The target is the NinB protein from unclassified Caudoviricetes.

Target sequence: MLVSKARWMMDGEGTWLCFRADSPRAAQEVIGEMEEGKRYELTLKQQRKKRSLDSNAYAWTLMDKLAERMGLPKEEIYRGYVRNIGGNCQTVCVKAEAAETLRRIWQGKGLGWVSDTLPSKLPGCENLVLYYGSSEYDTRQMSRLIDMIVQDCKACGIPTATPEEIARMMDRWGA

Starting nanobody, numbered sequentially along the chain: QVQLQESGGGLVQPGGSLRLSCAASGTAIMFNDMGWYRQAPGKERELVASISYGYKTNYAESVEGRFTISRDNVKNTLYLQMNSLKPEDTAMYYCRDESTGSWGQGTQVTVSS

Modelled complex:
């Protein structure tokens, strides 16, 4: 159940902690699940705002159009952008026999979870560059992704949103 | 396998213009650093112009303001527009994919009256 405000009060029955629910139905549902004579533990957890899907969905829509226009797999387009964001990766040194397993685990997180293998100076080791998926981007990284995609779309005649529309999407991303 | 094929060279009078093309296959040049180089007889091969991802360009001082590097990502082709050509621009011109290290075979540009 989601709540937005709290207050407390006292009456003849004792002390009450009250929360503002989103709807009467949400409140009634929670109360209806409680049994008379039972004790409950209350856990209050701050709701984390879901990242706006508008900017991320927009990025993927444009990348699909770019891939179609250029005759390239969408994954190749996406990997190109991911490698050019900056600050969106980490490098780890692993034993060569473990490298493929780590790559599969990383890439199994989703399309955006890119990895590159580089030679290591240490014998029997490989360096893996592990790029985070766009779901983990901060506002600066998402803005850079959108800017790069929009610039490339404009260069090949794919219609893009106005700067004002993009700014609005980015405000929702950071909020 | 990356292949680069230059075209558009030829004989031109001083003050004339040429447009060089470099058609790429085996790689998408969209995210690659690309360059035009030239080599005059008896001289070392030199960078003329480069373009990186994000459309950042760089030019040799001798050609700045006269030459323009560009690319068409849909055609997967790199261009060099050469204006106000001088006899000193006479050279074999090479396309290079800096990200892969691949070279084209070159196209001859000759500027003479």
């Amino acid at each position: 159940m989601l709540v937005s405000k709290a207050r407390w009060m006292m009456d003849g029955e004792g002390t009450w902690l009250c929360f503002r629910a989103d709807s009467p139905r949400a409140a009634q549902e929670v109360i209806g699940e409680m049994e008379e004579g039972k004790r409950y533990e209350l856990t209050l957890k701050q709701q984390r705002k879901k990242r706006s899907l508008d900017s991320n969905a927009y990025a993927w829509t444009l990348m699909d159009k770019l891939a179609e226009r250029m005759g390239l797999p969408k994954e190749e387009i996406y990997r190109g952008y991911v490698r050019n964001i900056g600050g969106n990766c980490q490098t780890v040194c692993v034993k060569a026999e473990a490298a493929e397993t780590l790559r599969r685990i990383w890439q199994g997180k989703g399309l955006g979870w890119v990895s590159d293998t580089l030679p290591s100076k240490l014998p029997g080791c490989e360096n893996l560059v592990l790029y985070y998926g766009s779901s983990e981007y901060d506002t600066r990284q998402m803005s850079r992704l959108i800017d790069m995609i929009v610039q490339d779309c404009k260069a090949c005649g794919i219609p893009t949103a106005t700067p004002e529309e993009i700014a609005r999407m980015m405000d929702r991303w950071g909020a | 396998q990356v292949q680069l094929q230059e075209s558009g060279g030829g004989l031109v009078q001083p003050g004339g213009s040429l447009r060089l093309s470099c058609a790429a296959s085996g790689t998408a040049i969209m995210f690659n650093d690309m360059g035009w180089y030239r080599q005059a007889p008896g001289k070392e091969r030199e960078l003329v112009a480069s373009i990186s991802y994000g459309y950042k360009t760089n030019y040799a001082e001798s050609v700045e303001g006269r030459f323009t590097i560009s690319r068409d990502n849909v055609k997967n082709t790199l261009y060099l527009q050469m204006n106000s050509l001088k006899p000193e621009d006479t050279a074999m011109y090479y396309c290079r994919d800096e990200s892969t290290g691949s070279w084209g075979q070159g196209t001859q540009v000759t500027v003479s009256s």

Every structure and every effect on binding here is computed, not measured.

A to F at position 28 in CDR1, with Y to K at position 55 in CDR2: predicted binding holds steady against the starting design. F28 keeps alanine's contact with target L72 and also reaches E76. The binder's Y55 lay against target Q151 and hydrogen-bonded to D152, whereas lysine only grazes A155. Framework V74 also leaves target R69. Gains and losses may cancel, and the start remains our working design.

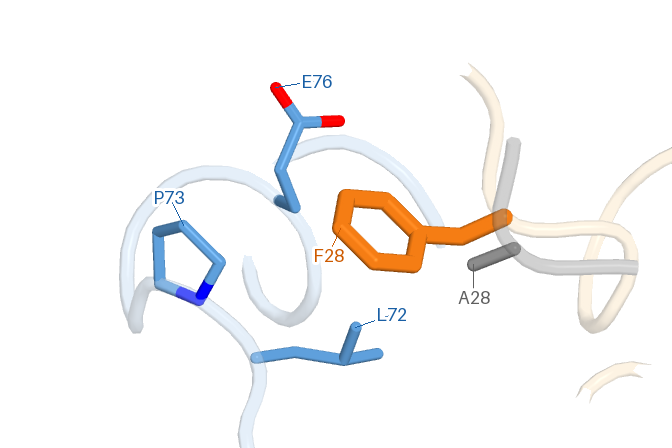
A to F at position 28 near target L72, P73 and E76, with the old side chain gray, the new one orange and target residues blue. Each close-up shows one of several predicted models, with close polar atoms joined by dashes; the text follows the consensus of the predictions, so the two can differ.

Bottom line on A to Y at position 28, F to H at 31, Y to N at 53 and Y to Q at 55: far poorer predicted binding, with no reliable placement on the target. In the working design, the binder's F31 rests against target I77, G80 and Y81, while its Y53 touches Y81, N84 and M148 and hydrogen-bonds to D152. Swapping three aromatic side chains for smaller polar ones plausibly removes too much nonpolar surface.

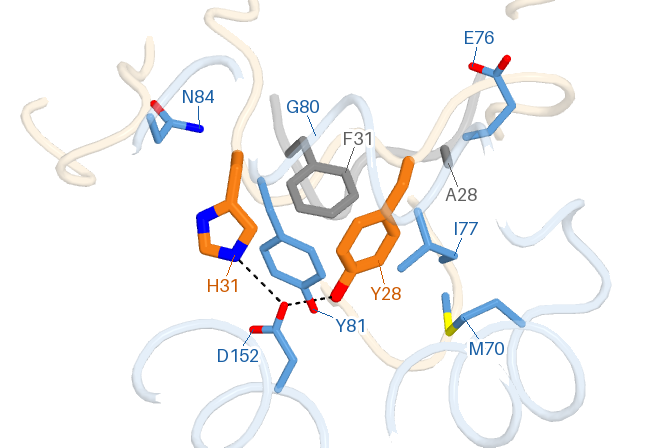
F to H at position 31 and A to Y at 28, with target I77, G80 and Y81 among the residues shown.

Flagging G to D at position 54 and Y to L at 55: probably far looser than the working design, by prediction. The complex is too uncertain to read. The binder's G54 only brushed target Q151, and leucine cannot supply tyrosine's hydrogen bond to target D152, but we cannot separate the two effects.

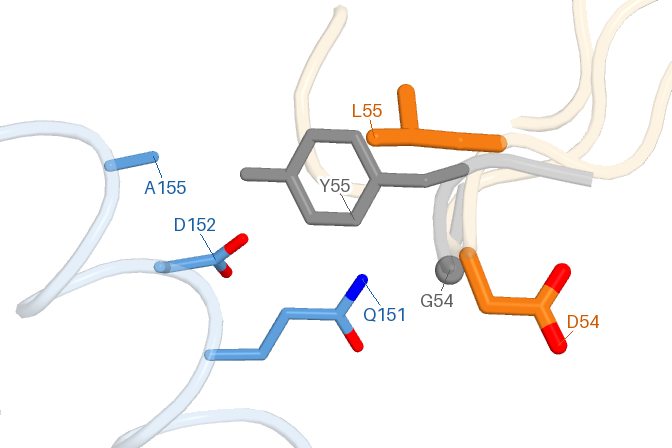
Y to L at position 55 and G to D at 54, near target Q151, D152 and A155.

The sequence containing M to S at position 30 and Y to K at 55 is predicted to bind more loosely, and it sits differently on the target. Methionine spanned target M70, I77, Y81 and D152, while serine offers just a hydrogen bond to D152. The binder's K55 now skims target N84. Since that lysine was tolerated earlier, the lost nonpolar contact at 30 is the likelier cause.

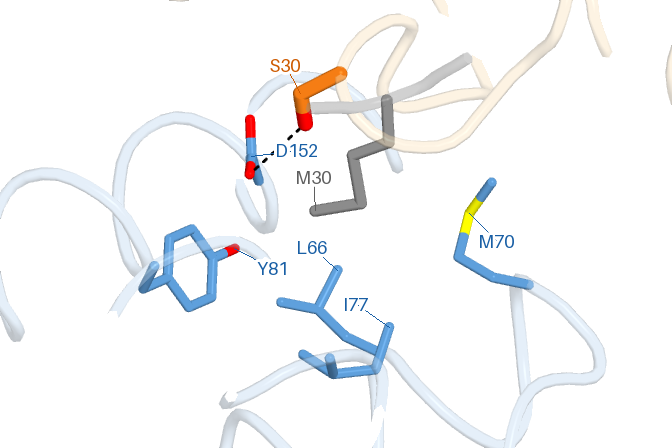
M to S at position 30, among target L66, M70, I77, Y81 and D152.

M to I at position 30, with Y to H at 55: predicted binding improves over the working design. Isoleucine retains target M70 and D152 but gives up I77 and Y81. Histidine finds no lasting partner, and the binder's V74 leaves target R69. These losses do not explain the gain, though a branched side chain may cost less to immobilize than flexible methionine. This variant becomes the working design.

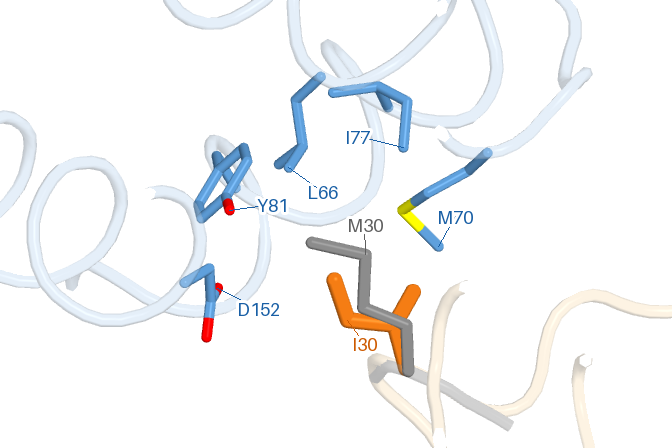
M to I at position 30, among target L66, M70, I77, Y81 and D152.

Bottom line on N to K at position 32 and Y to R at 53: predicted binding essentially unaffected. Neither residue at 32 engages the target steadily. Arginine leaves target M148 and D152 and instead lies against N84, hydrogen-bonding to it. Meanwhile, binder H55 picks up a hydrogen bond to D152, I30 reaches target L66, and framework N73 loses target M70. It looks like an even trade, and neither substitution is kept.

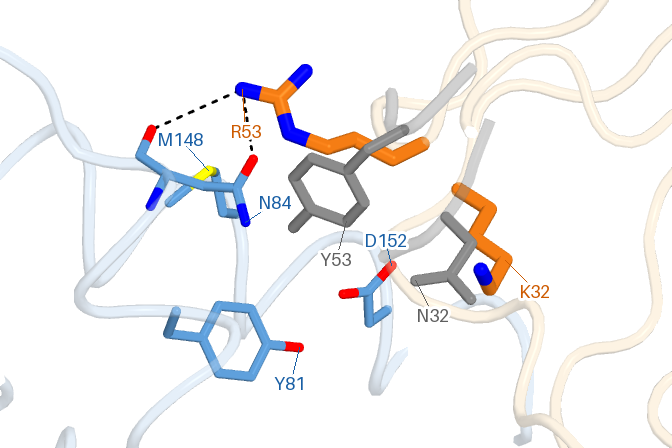
Y to R at position 53 and N to K at 32, with target Y81, N84, M148 and D152.

Flagging T to V at position 27, I to F at 30, F to Q at 31 and Y to F at 53: binding is expected to be far looser, and no dependable complex emerges. The binder's T27 had only a glancing contact with target E76. Elsewhere, position 31 loses its ring, 53 loses the hydroxyl suited to target D152, and 30 gains bulk beside target M70. Any of these could contribute.

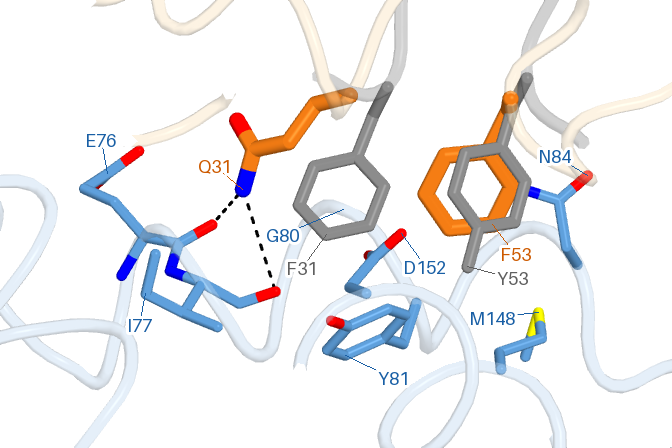
Y to F at position 53 and F to Q at 31, with target I77, Y81, M148 and D152 among those drawn.

The sequence containing A to I at position 28 and Y to R at 53 is modelled as binding more loosely. As before, arginine turns to target N84, binder H55 bonds to target D152, and binder N73 loses target M70. I28 still touches target L72, but alanine's backbone hydrogen bond to target E76 is gone. That may be why this arginine variant fares worse than the earlier one.

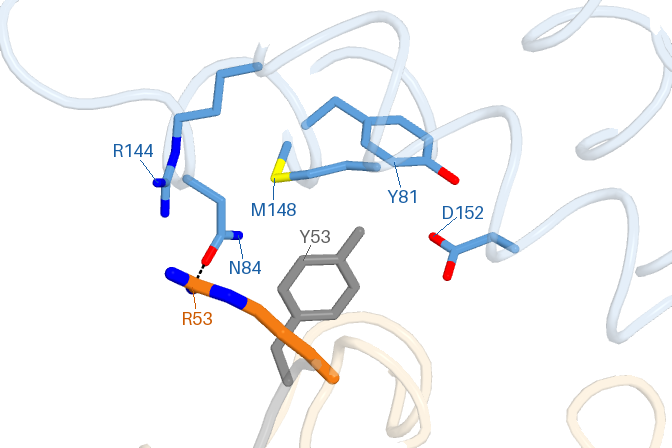
Y to R at position 53, with target Y81, N84, R144, M148 and D152.

A to S at position 28, with I to V at 30: predicted binding deteriorates sharply. Serine stays beside target L72 without the backbone bond to E76, and valine keeps target M70 but loses D152. The binder's V74 regains target R69. CDR1 may be less well seated, although these modest changes hardly account for so large a drop.

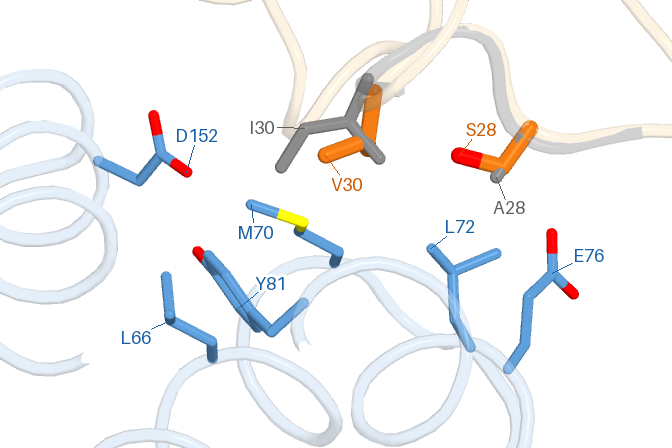
I to V at position 30 and A to S at 28, with target M70, L72, E76 and D152 among those shown.

Bottom line on A to V at position 28 and F to Y at 31: much poorer predicted binding, with no trustworthy arrangement of the two proteins. The binder's F31 lies over target G80, where the missing side chain lets a ring come close to the helix. An added hydroxyl might be hard to accommodate there, but valine could also disturb the loop near target L72 and E76.

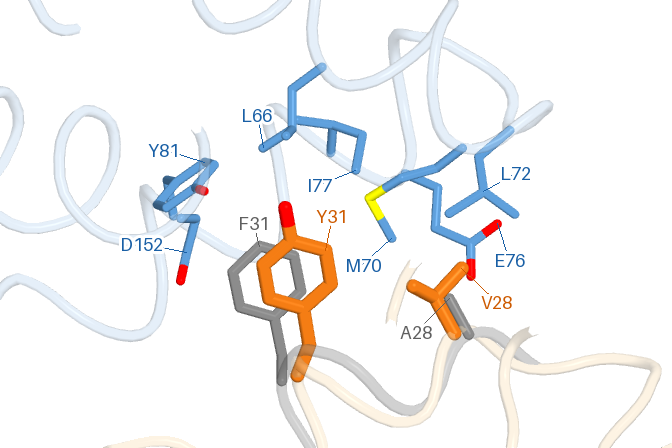
F to Y at position 31 and A to V at 28, laid onto the earlier design's pose near target L72, E76, I77 and Y81.

Flagging A to N at position 28 and F to I at 31: probably far looser in the prediction, which leaves the binder's position unresolved. Isoleucine is hydrophobic but lacks the flat face that phenylalanine presents to target I77, G80 and Y81. Shape may therefore matter at 31, though the asparagine beside target L72 confounds the test.

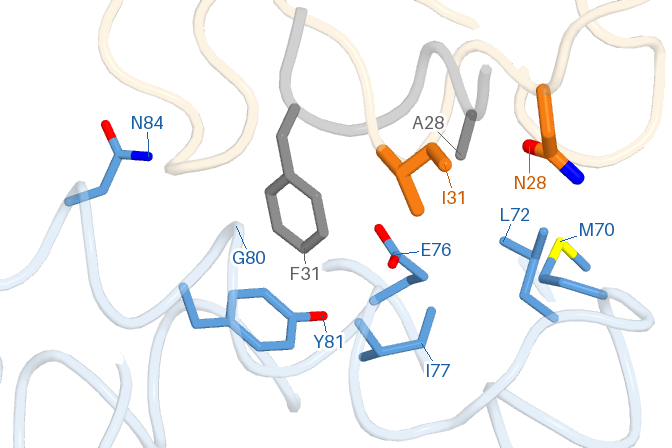
F to I at position 31 and A to N at 28, with target L72, I77, G80 and Y81 among those drawn.

The sequence containing I to L at position 30 and Y to E at 53 is predicted to bind far more loosely, with no credible docking. Leucine changes the branching next to target M70. Glutamate puts a negative charge where tyrosine hydrogen-bonded to target D152, so repulsion is a reasonable suspect.

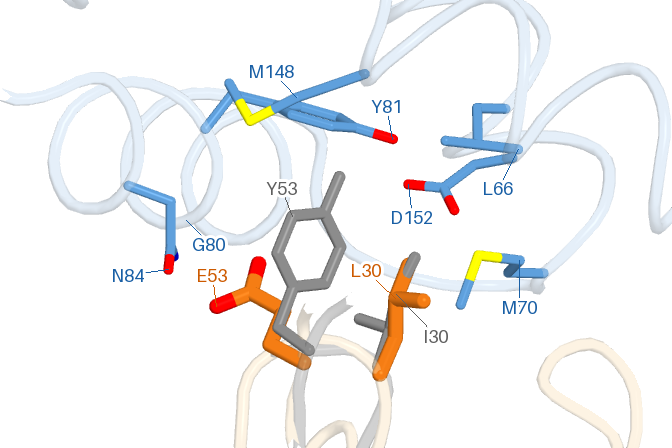
Y to E at position 53 and I to L at 30, laid onto the earlier design's pose near target M70, M148 and D152.

Y to R at position 53, with H to Y at 55: computed binding improves over the working design. This time arginine lies along target M148 and forms a salt bridge with D152. The restored Y55, unlike histidine, settles against target Q151 and A155 and hydrogen-bonds to D152. The backbone of binder G54 bonds to target Q151, while binder N73 loses target M70. Arginine brought no gain in the variants with H55, so the pairing seems to matter. We carry both substitutions forward.

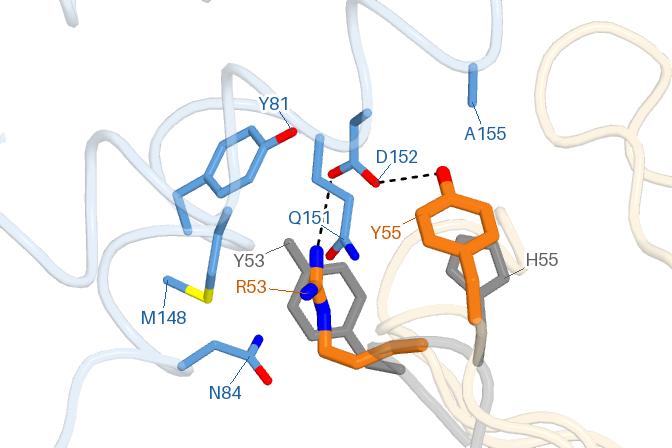
Y to R at position 53 and H to Y at 55, with target M148, Q151, D152 and A155 among those shown.

Bottom line on A to Q at position 28, I to V at 30, G to D at 54 and T to S at 100: improved predicted binding. Glutamine makes firmer contact with target L72, which alanine was by now only brushing. Valine holds target M70 and D152 but lets go of L66. Position 100, in CDR3, has no stable contact either way.

The binder's D54 keeps the backbone bond to target Q151 and adds a salt bridge with R144. That may offset the like charge of binder R53, now close to R144. Binder Y55 also draws up against target D152. Both V30 and D54 appeared in much poorer variants, so context evidently matters, and no single substitution gets the credit. All four enter the working design.

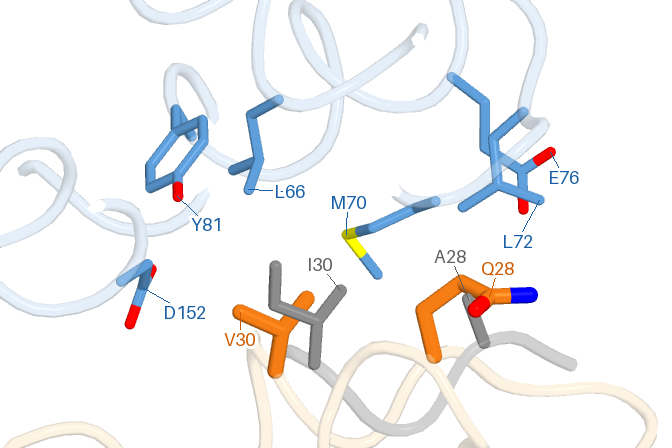
I to V at position 30 and A to Q at 28, with target L66, M70, L72 and D152 among those drawn.

Flagging R to S at position 53 and Y to F at 55: probably far looser, with no convincing complex predicted. Serine cannot form arginine's salt bridge, and phenylalanine lacks tyrosine's hydroxyl. Removing both of these polar links to target D152 likely undermines CDR2.

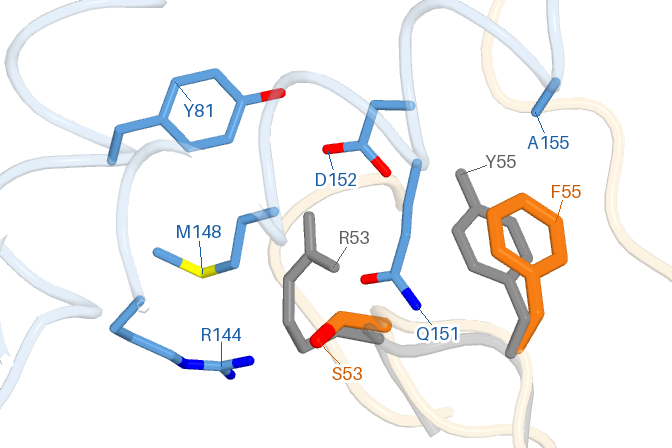
Y to F at position 55 and R to S at 53, laid onto the earlier design's pose near target M148, Q151, D152 and A155.

The sequence containing V to Q at position 30, F to R at 31, R to G at 53 and Y to D at 55 is expected to bind far more loosely, and its placement is uncertain. CDR1 turns polar where it met target M70, I77 and Y81. CDR2 loses its salt bridge to target D152 and puts an acid nearby. The working design stands.

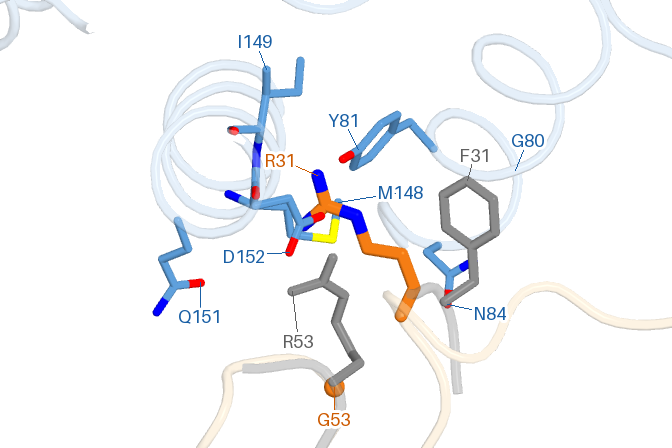
F to R at position 31 and R to G at 53, laid onto the earlier design's pose near target G80, Y81, M148 and D152.

The best design overall carries Q28, V30, R53, D54 and S100. It has a confidently modelled interface and is predicted to bind far better than the start.

Final sequence: QVQLQESGGGLVQPGGSLRLSCAASGTQIVFNDMGWYRQAPGKERELVASISRDYKTNYAESVEGRFTISRDNVKNTLYLQMNSLKPEDTAMYYCRDESSGSWGQGTQVTVSS

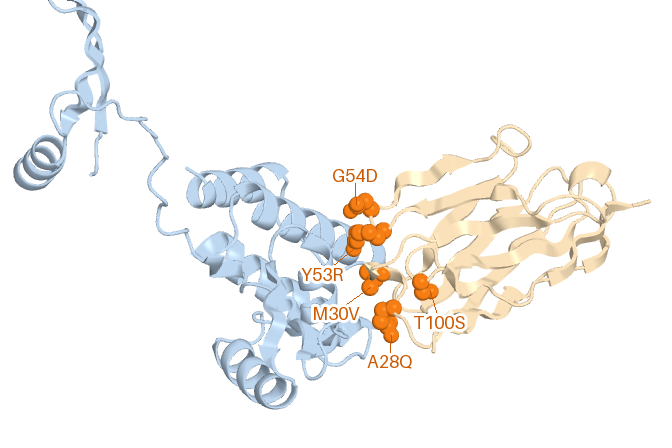
The whole final complex, with the target pale blue, the binder pale orange and side chains that differ from the start as orange spheres.

So what does this target want? The predictions favor a largely helical site gripped by CDR1 and CDR2. In CDR1, they favor phenylalanine at 31 against target I77, G80 and Y81, and a compact, branched hydrophobic residue at 30 against target M70, with valine succeeding only in the right company. Glutamine at 28 can rest on target L72. In CDR2, they favor arginine at 53 together with tyrosine at 55, both engaging target D152, and in that setting aspartate at 54 facing target R144.

They argue against replacing F31, putting polar residues at 30, placing acids at 53 or 55, and stripping away both of those positions' bonds to target D152. Every variant changed several residues at once, so these preferences are best read as combinations.